Q: The target is an HTH LytTR-type domain-containing protein: MNKQTHQTDQTIKIPGIVKPISIGLITHCKGYGNYTLIYRLGEKYPIVSSWTLKLFEKQLPSFLRANKSTLINHRHIMSIERLDGRSLEFMLANDGPVMVARRRVQGIRAKLAQLQNQQESAASFARLA

The starting antibody Fv, with heavy (H:) and light (L:) chains each numbered sequentially, is: VH: EVQLVQSGAEVKKPGESLKISCKGSGYNFEDLGIGWVRQMPGKGLEWMGLIIIIVLHTEYSPSFQGQVTISADKSITTAYLQWSSLKASDTAMYYCARFDGVDKNSFDSWGQGTLVTVSS VL: DIVMTQTPLSSPVTLGQPASISCRSSQSVLYDDDDTELSWLQQRPGQPPRLLIYEASNRASGVPDRFSGSGAGTDFTLKISRVEAEDVGVYYCMQLLQFPYTFGGGTKVEIK

Predicted starting complex, target first:
């Protein structure tokens, strides 16, 4: 597997998709059986890929794996809710809430803290209660 | 309130075409998929395939690839299963079921079934 | 393809007594170390299938608590603590880990 450093204006090439996709425009990816649906800002319909969600997680290391079916671009988190005890819920732009699996909550909090120190969008992190 | 309503029973002859329907209501049809399941007389359940409605992407079981066509019309919230040339061995009950590849409640709502009888 | 093997094929049971149905998968149905992609369906005579249990042990909405699911890896069990007349039918396990999705052969529960 090719390891590449992601940079500003980076793209990802997906098998069966003619043009590379801007990583910054990807809001989230949803697993759907053996397929992954890739959602992009400003696009009504997702792209279907034969890559698994696990493979996308490896290719997009700055994304947050919220649960078995959802991989989120942290740059597109609109708000974060603490529901019950150690529960987290992310609100995405123009999409419904995403529940974080309990066993992933601690790792996601650590990764969000790391991304906050890199001065990512402060608005998304200011809502951590 | 979630409902999947299938088209009525069919009696056909070998070689005829057929398209049966499954109309969804009580939920946002584009958000989920529709799967098709065959049950031959006196037999168990067989997964035929599904359609991911938002992108109209189909996935077929290898046993049914090339044997049927799965499709949907988003504007009337309806999924379809069709044959171009029926065989007597297609005599079975056919169910549609709601599929949510994201939610752990996949196949949580089923149509009433469509009995297809193919005889000479 | 993941093969799902159910036993017994038929389970005649006295009303009010427990029933236990076994399902074995040919490989693990655990998704990404997290969730078990195993469901149980009930099909009463002349009716469509109905979801009873998802993710091996969670009851679907409206399913009585006399139904319980358990198991991990490749071995799963559906239990009915006290069989009632309305429980007559065929029970299927189903794996949802990977395409093609596959069903067990079914277990018929009857009142004897």
């Amino acid at each position: 597997m090719n390891k590449q450093t992601h940079q500003t204006d980076q793209t990802i090439k997906i098998p069966g998709i003619v043009k590379p996709i801007s990583i910054g425009l990807i809001t989230h990816c949803k697993g759907y059986g053996n397929y992954t649906l890739i959602y992009r800002l400003g696009e009504k319909y997702p792209i279907v890929s034969s890559w698994t969600l696990k493979l996308f997680e490896k290719q997009l290391p700055s994304f947050l794996r919220a649960n078995k079916s959802t991989l989120i671009n942290h740059r597109h988190i609109m708000s974060i809710e603490r529901l019950d005890g150690r529960s987290l819920e992310f609100m995405l732009a123009n999409d419904g809430p995403v529940m974080v699996a309990r066993r992933r909550v601690q790792g996601i909090r650590a990764k969000l803290a790391q991304l906050q120190n890199q001065q990512e969008s402060a608005a998304s992190f200011a809502r951590l209660a | 309130e979630v409902q999947l309503v299938q088209s009525g029973a069919e009696v056909k002859k070998p070689g005829e075409s057929l398209k049966i329907s499954c109309k969804g209501s009580g939920y946002n049809f584009e958000d989920l998929g529709i799967g098709w399941v065959r049950q031959m007389p006196g037999k168990g359940l067989e997964w035929m395939g599904l359609i991911i409605i938002i992108v109209l992407h189909t996935e077929y079981s290898p046993s049914f690839q090339g044997q049927v066509t799965i499709s949907a019309d988003k504007s009337i919230t309806t999924a379809y299963l069709q044959w171009s040339s029926l065989k007597a061995s297609d005599t079975a009950m056919y169910y549609c079921a709601r599929f949510d590849g994201v939610d752990k409640n996949s196949f949580d709502s089923w149509g009433q079934g469509t009995l297809v009888t193919v005889s000479s | 393809d993941i093969v799902m093997t159910q036993t017994p094929l038929s389970s005649p049971v006295t009303l009010g007594q427990p029933a236990s149905i076994s399902c074995r998968s040919s490989q693990s149905v655990l998704y990404d170390d997290d969730d078990t992609e195993l469901s149980w369906l009930q099909q009463r005579p002349g009716q469509p299938p109905r979801l009873l249990i998802y993710e091996a042990s969670n009851r679907a909405s409206g399913v009585p608590d006399r139904f319980s699911g358990s198991g991990a890896g490749t071995d799963f069990t559906l239990k009915i603590s006290r069989v009632e007349a309305e429980d007559v039918g065929v029970y299927y396990c189903m794996q949802l880990l990977q395409f093609p999705y596959t069903f067990g052969g079914g277990t018929k529960v009857e009142i004897k």

A: All structures and outcomes here are computed predictions, with no laboratory measurement behind them.

Q: Assume H:I52E + H:I54K is introduced. Is binding predicted to drop?

A: Yes, it is predicted to drop sharply. In the starting template, H:I52 rests against target Y32, and H:I54 against target Y45 and P46. The mutant has no reliable pose, but charged side chains plausibly suit these rings less well than isoleucines do.

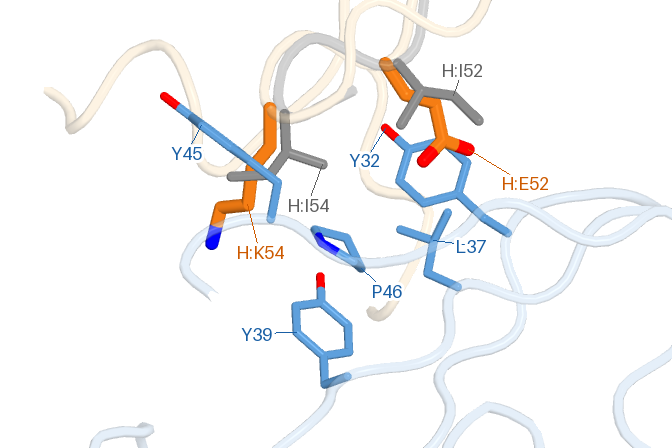
H:I52E + H:I54K overlaid on the template's pose near target Y32, Y45 and P46, with old side chains gray, new ones orange and target residues blue. Only one of the repeated predictions is pictured each time, with dashes for its possible hydrogen bonds; the text follows the consensus of the predictions, so the two can differ.

Q: Is the binder improved by H:F99Y + L:F99H?

A: It appears not; predicted binding worsens. H:F99 lies against target Y32, while L:F99 covers target G33, N34 and Y35. Both replacements add polarity, but the mutant cannot be placed with confidence, and neither can be blamed alone.

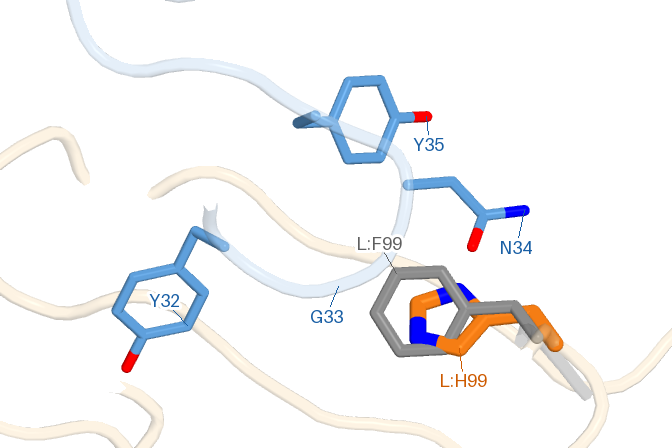
L:F99H overlaid on the template's pose beside target G33, N34 and Y35.

Q: Would skipping L:Y31P + L:Y101F mean missing a better binder?

A: No, predicted binding declines steeply. L:Y31 hydrogen-bonds to target R65 and leans on target K68, while L:Y101 grazes target G33. The new pose is uncertain, though proline removes both ring and hydroxyl and may distort CDR-L1.

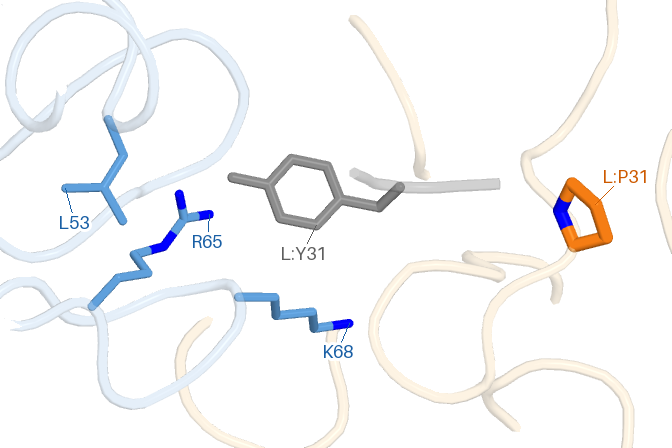
L:Y31P overlaid on the template's pose near target L53, R65 and K68.

Q: Does L:E37R + L:Q98N compromise binding relative to the template?

A: No, it is a predicted improvement and becomes the template. L:E37 has a salt bridge to target K68; the arginine instead hydrogen-bonds to the backbone of target G33. L:N98, like the glutamine, only brushes target N34. Elsewhere, H:I52 gains target Y35, L:Y31 moves from target K68 to T52, and L:D35 loses its bridge to target R103. The benefit may come from this wider resettling, with neither mutation isolated.

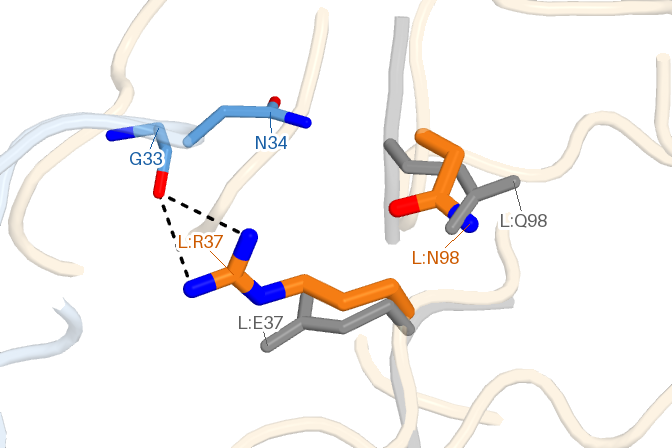
L:E37R + L:Q98N near target G33 and N34, with the earlier binder overlaid on the mutant's pose.

Q: Any binding benefit from H:H57P + L:Y101H?

A: None; it is a major predicted liability. In this template, H:H57 and L:Y101 press against and hydrogen-bond to target Y35 and N34, respectively. No dependable pose emerges, but proline cannot supply histidine's side-chain bond, and histidine has less reach than tyrosine.

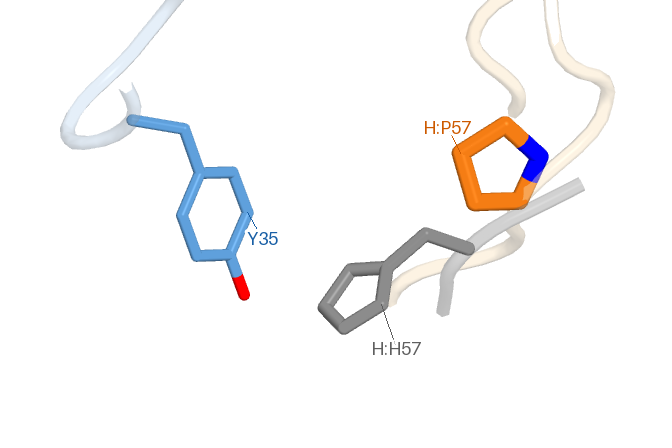
H:H57P beside target Y35.

Q: Suppose H:V55Q + H:D103S goes in. Is binding expected to fall?

A: Yes, a large fall is predicted. H:V55 sits on the nonpolar patch around target P46 and V48, whereas H:D103 hardly meets target S69. Polar glutamine may suit that patch poorly, though there is no trustworthy pose to check.

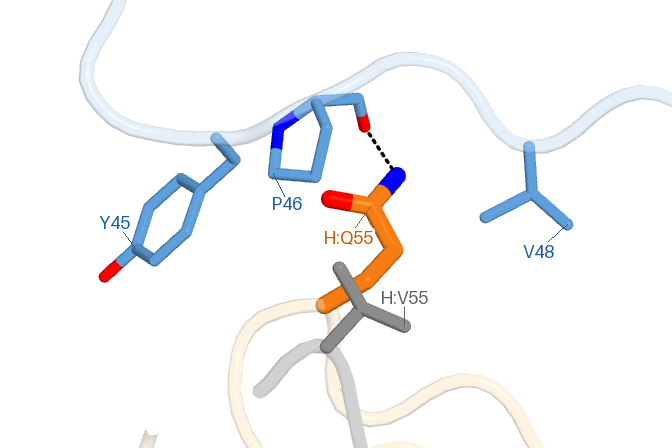
H:V55Q near target Y45, P46 and V48.

Q: Does H:H57W improve the binder?

A: It appears not; modelled binding weakens. Tryptophan keeps the hydrogen bond and packing with target Y35 and also reaches target V48. These contacts don't explain the loss.

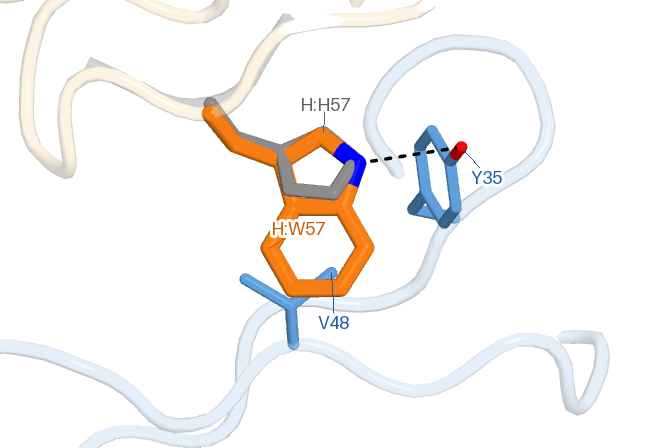
H:H57W beside target Y35 and V48.

Q: If I leave out L:D35F, do I miss a better binder?

A: No, predicted binding declines. The aspartate only skims target K68, while phenylalanine lies against it, and L:D34 gains a salt bridge to target R104. Negative charge may matter more than added contact near this basic surface.

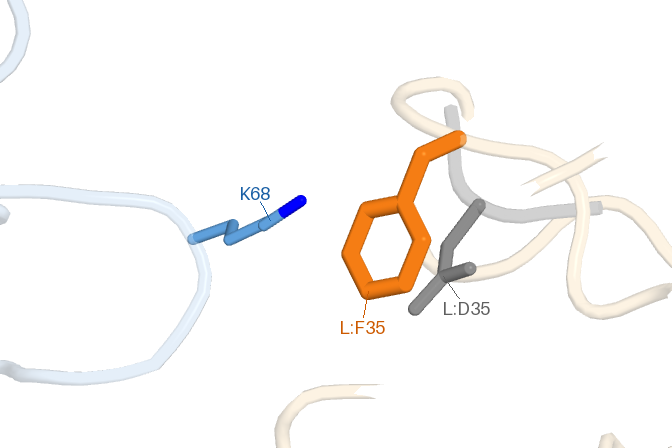
L:D35F beside target K68.

Q: Is binding compromised by L:F99H + L:Y101E?

A: Yes, it is predicted to suffer. L:H99 keeps the phenylalanine's contact with target N34 and Y35 and adds a hydrogen bond to N34. However, L:E101 loses the tyrosine's hold on that asparagine, and H:H57 loses its bond to target Y35. These losses may outweigh the gains.

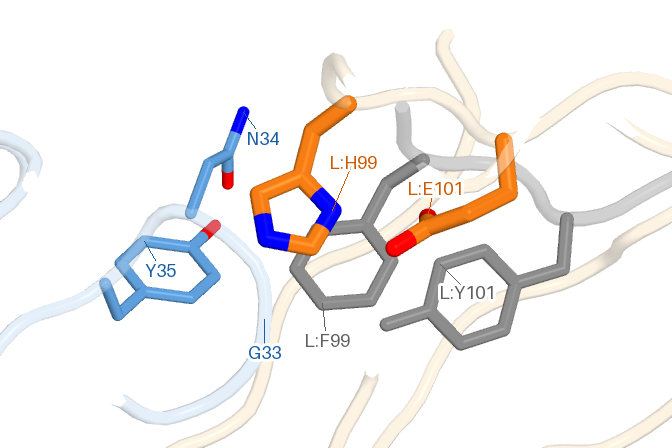
L:F99H + L:Y101E near target G33, N34 and Y35.

Q: Any benefit from H:H57F + H:F99Y?

A: None; the pair is a predicted liability. H:F57 contacts target Y35 and V48 but cannot make histidine's hydrogen bond to Y35. H:Y99 stays on target Y32 and trades packing against target G33 for a bond to its backbone. The missing histidine bond is one possible cause.

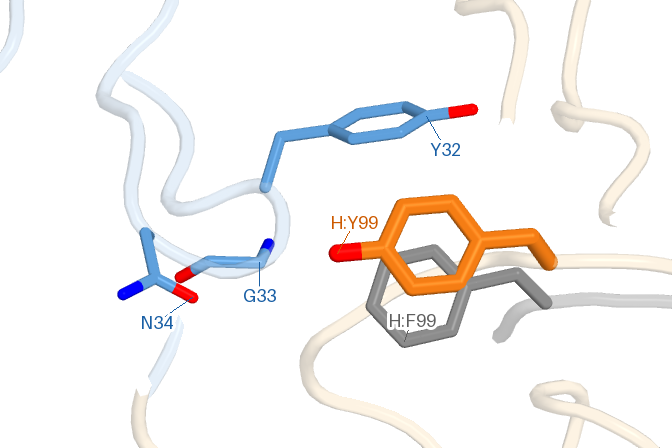
H:F99Y near target Y32, G33 and N34.

Q: Assume L:Y31A is introduced. Does predicted binding drop?

A: Yes, the predicted drop is large. The tyrosine rests on target T52, and alanine makes no lasting target contact. A methyl group seems too short to span the gap from CDR-L1.

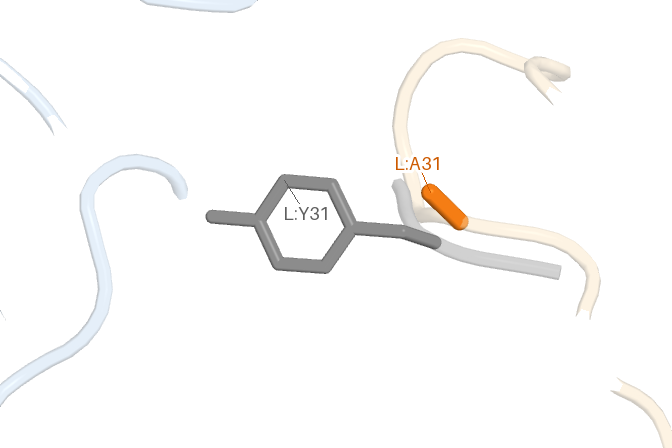
L:Y31A, with the earlier binder overlaid on the mutant's pose.

Q: Is the binder any better with H:G33W?

A: Apparently not; computed binding worsens. The glycine's backbone hydrogen-bonds to target Y32. Tryptophan replaces that bond with packing against target Y32 and Y35, while H:I52 loses target Y32. The bulky ring probably crowds an existing fit.

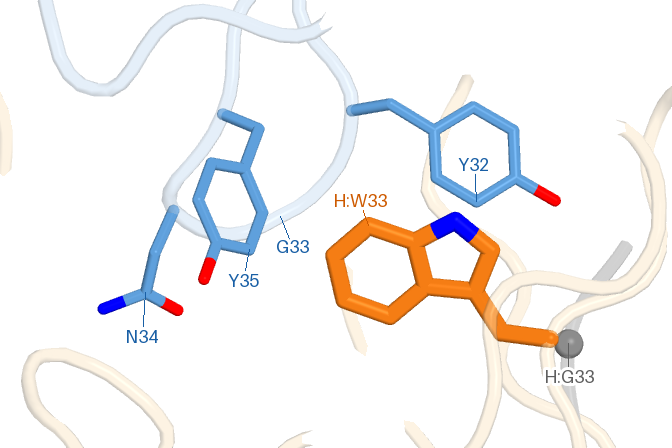
H:G33W near target Y32 and Y35.

Q: Would dropping H:L32Y + H:F99Y from the panel mean missing a better binder?

A: Yes, keep it; it is predicted to bind better and becomes the template. H:Y32, like the leucine, only grazes target Y32. H:Y99 retains the packing on target Y32 and G33, though without the backbone bond to Y32. The contacts don't account for the gain, and since H:F99Y also appears in two poorer mutants, it cannot take sole credit.

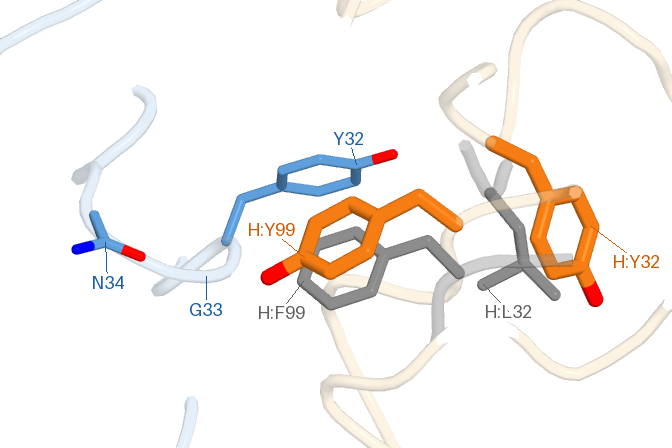
H:L32Y + H:F99Y near target Y32, G33 and N34.

Q: Does H:V55W compromise binding relative to that template?

A: Yes, in the prediction it does. Valine nestles against target Y45, P46 and V48; tryptophan meets target L37 instead, and L:D35 loses a salt bridge to target K68. The indole may be too large for valine's place.

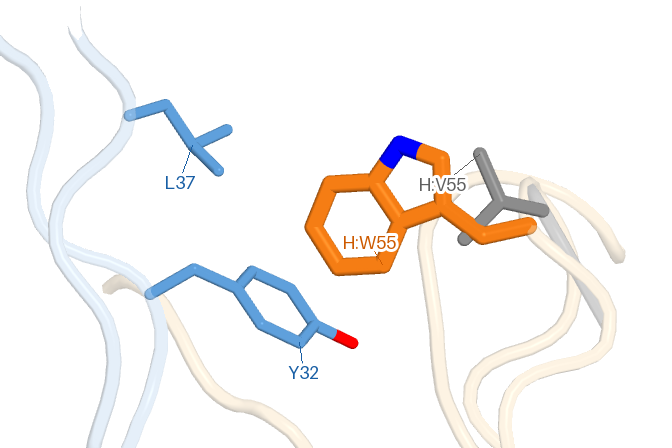
H:V55W near target Y32 and L37, with the earlier binder overlaid on the mutant's pose.

Q: Any binding benefit from L:L97A?

A: Yes, a predicted benefit, so this is now the template. Either residue bonds to target N34 through its own backbone. With alanine, L:Y31 gains packing and a hydrogen bond on target N34, and the H:D31 backbone bonds to target Y32, although salt bridges to target R65 and K54 disappear. Trimming the side chain may let neighbouring loops settle closer.

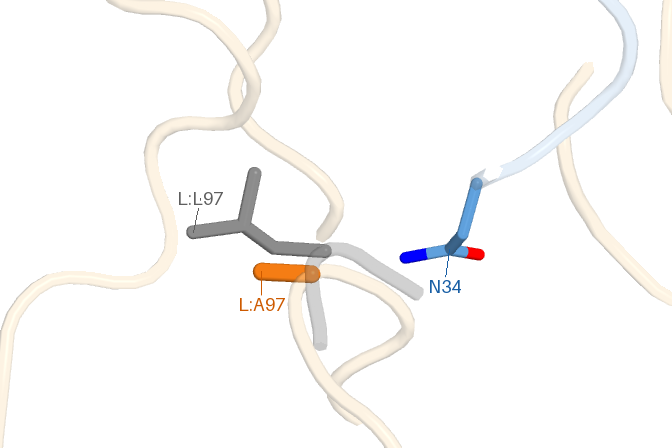
L:L97A beside target N34.

Q: Suppose H:V55I + H:Y99R is added. Is binding expected to fall?

A: Yes, it is predicted to fall. Isoleucine keeps target Y45 and P46 and adds V48. Arginine gains a hydrogen bond to target N34 but gives up the ring's packing on target Y32 and G33, and H:D31 loses its bond. Losing the aromatic face is a plausible cost, though it is not isolated.

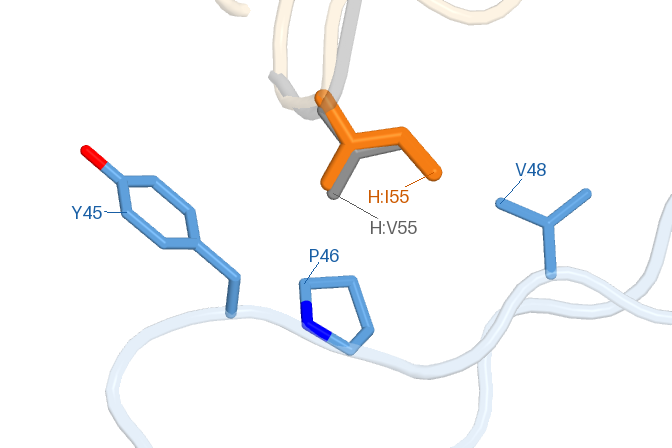
H:V55I near target Y45, P46 and V48.

Q: Is the binder improved by H:Y32S + L:Y101D?

A: It appears not; predicted binding is far worse. H:S32 gains a backbone bond to target Y32, which the tyrosine scarcely reaches. L:D101 still hydrogen-bonds to target N34 but no longer packs against it. Meanwhile H:H57 lets go of target Y35, and H:D31 loses its bond to target Y32. Restored salt bridges to target R65 and K54 apparently cannot compensate.

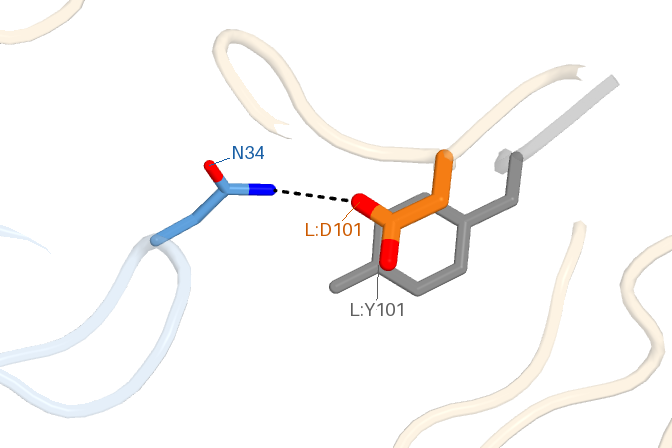
L:Y101D beside target N34.

Q: Which design ranks highest overall?

A: The one carrying H:L32Y + H:F99Y + L:E37R + L:L97A + L:Q98N. It has a confidently modelled interface and is predicted to bind far better than the start. Its sequence is: VH: EVQLVQSGAEVKKPGESLKISCKGSGYNFEDYGIGWVRQMPGKGLEWMGLIIIIVLHTEYSPSFQGQVTISADKSITTAYLQWSSLKASDTAMYYCARYDGVDKNSFDSWGQGTLVTVSS VL: DIVMTQTPLSSPVTLGQPASISCRSSQSVLYDDDDTRLSWLQQRPGQPPRLLIYEASNRASGVPDRFSGSGAGTDFTLKISRVEAEDVGVYYCMQLANFPYTFGGGTKVEIK

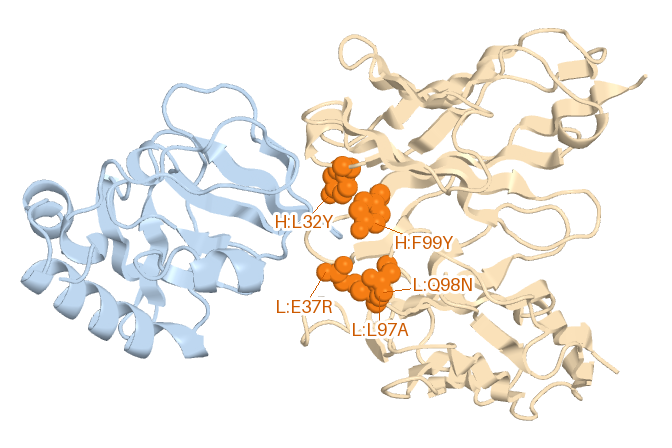
The whole final complex, with the target pale blue, the binder pale orange and side chains that differ from the start as orange spheres.

Q: What does this target want from a binder?

A: The predictions favor a close fit around target Y32, G33, N34 and Y35. That means aromatic rings at H:Y99, L:Y31, L:F99 and L:Y101, hydrogen-bonding side chains at H:H57 and L:R37, and small residues at H:G33 and L:A97, where the backbone makes the bond. They also favor modest aliphatic side chains in CDR-H2, with H:I52 on target Y32 and Y35, and H:I54 and H:V55 around target P46. Acidic L:D35 and L:E55 pair with target K68.

They disfavor tryptophan at H:G33, H:V55 or H:H57, and removing the ring of L:Y31 or the charge of L:D35. Paired mutations also argue, less directly, against proline at contact positions, polar replacements for the CDR-H2 aliphatics, and replacing L:Y101. Extra contacts or outlying salt bridges do not by themselves signal better predicted binding.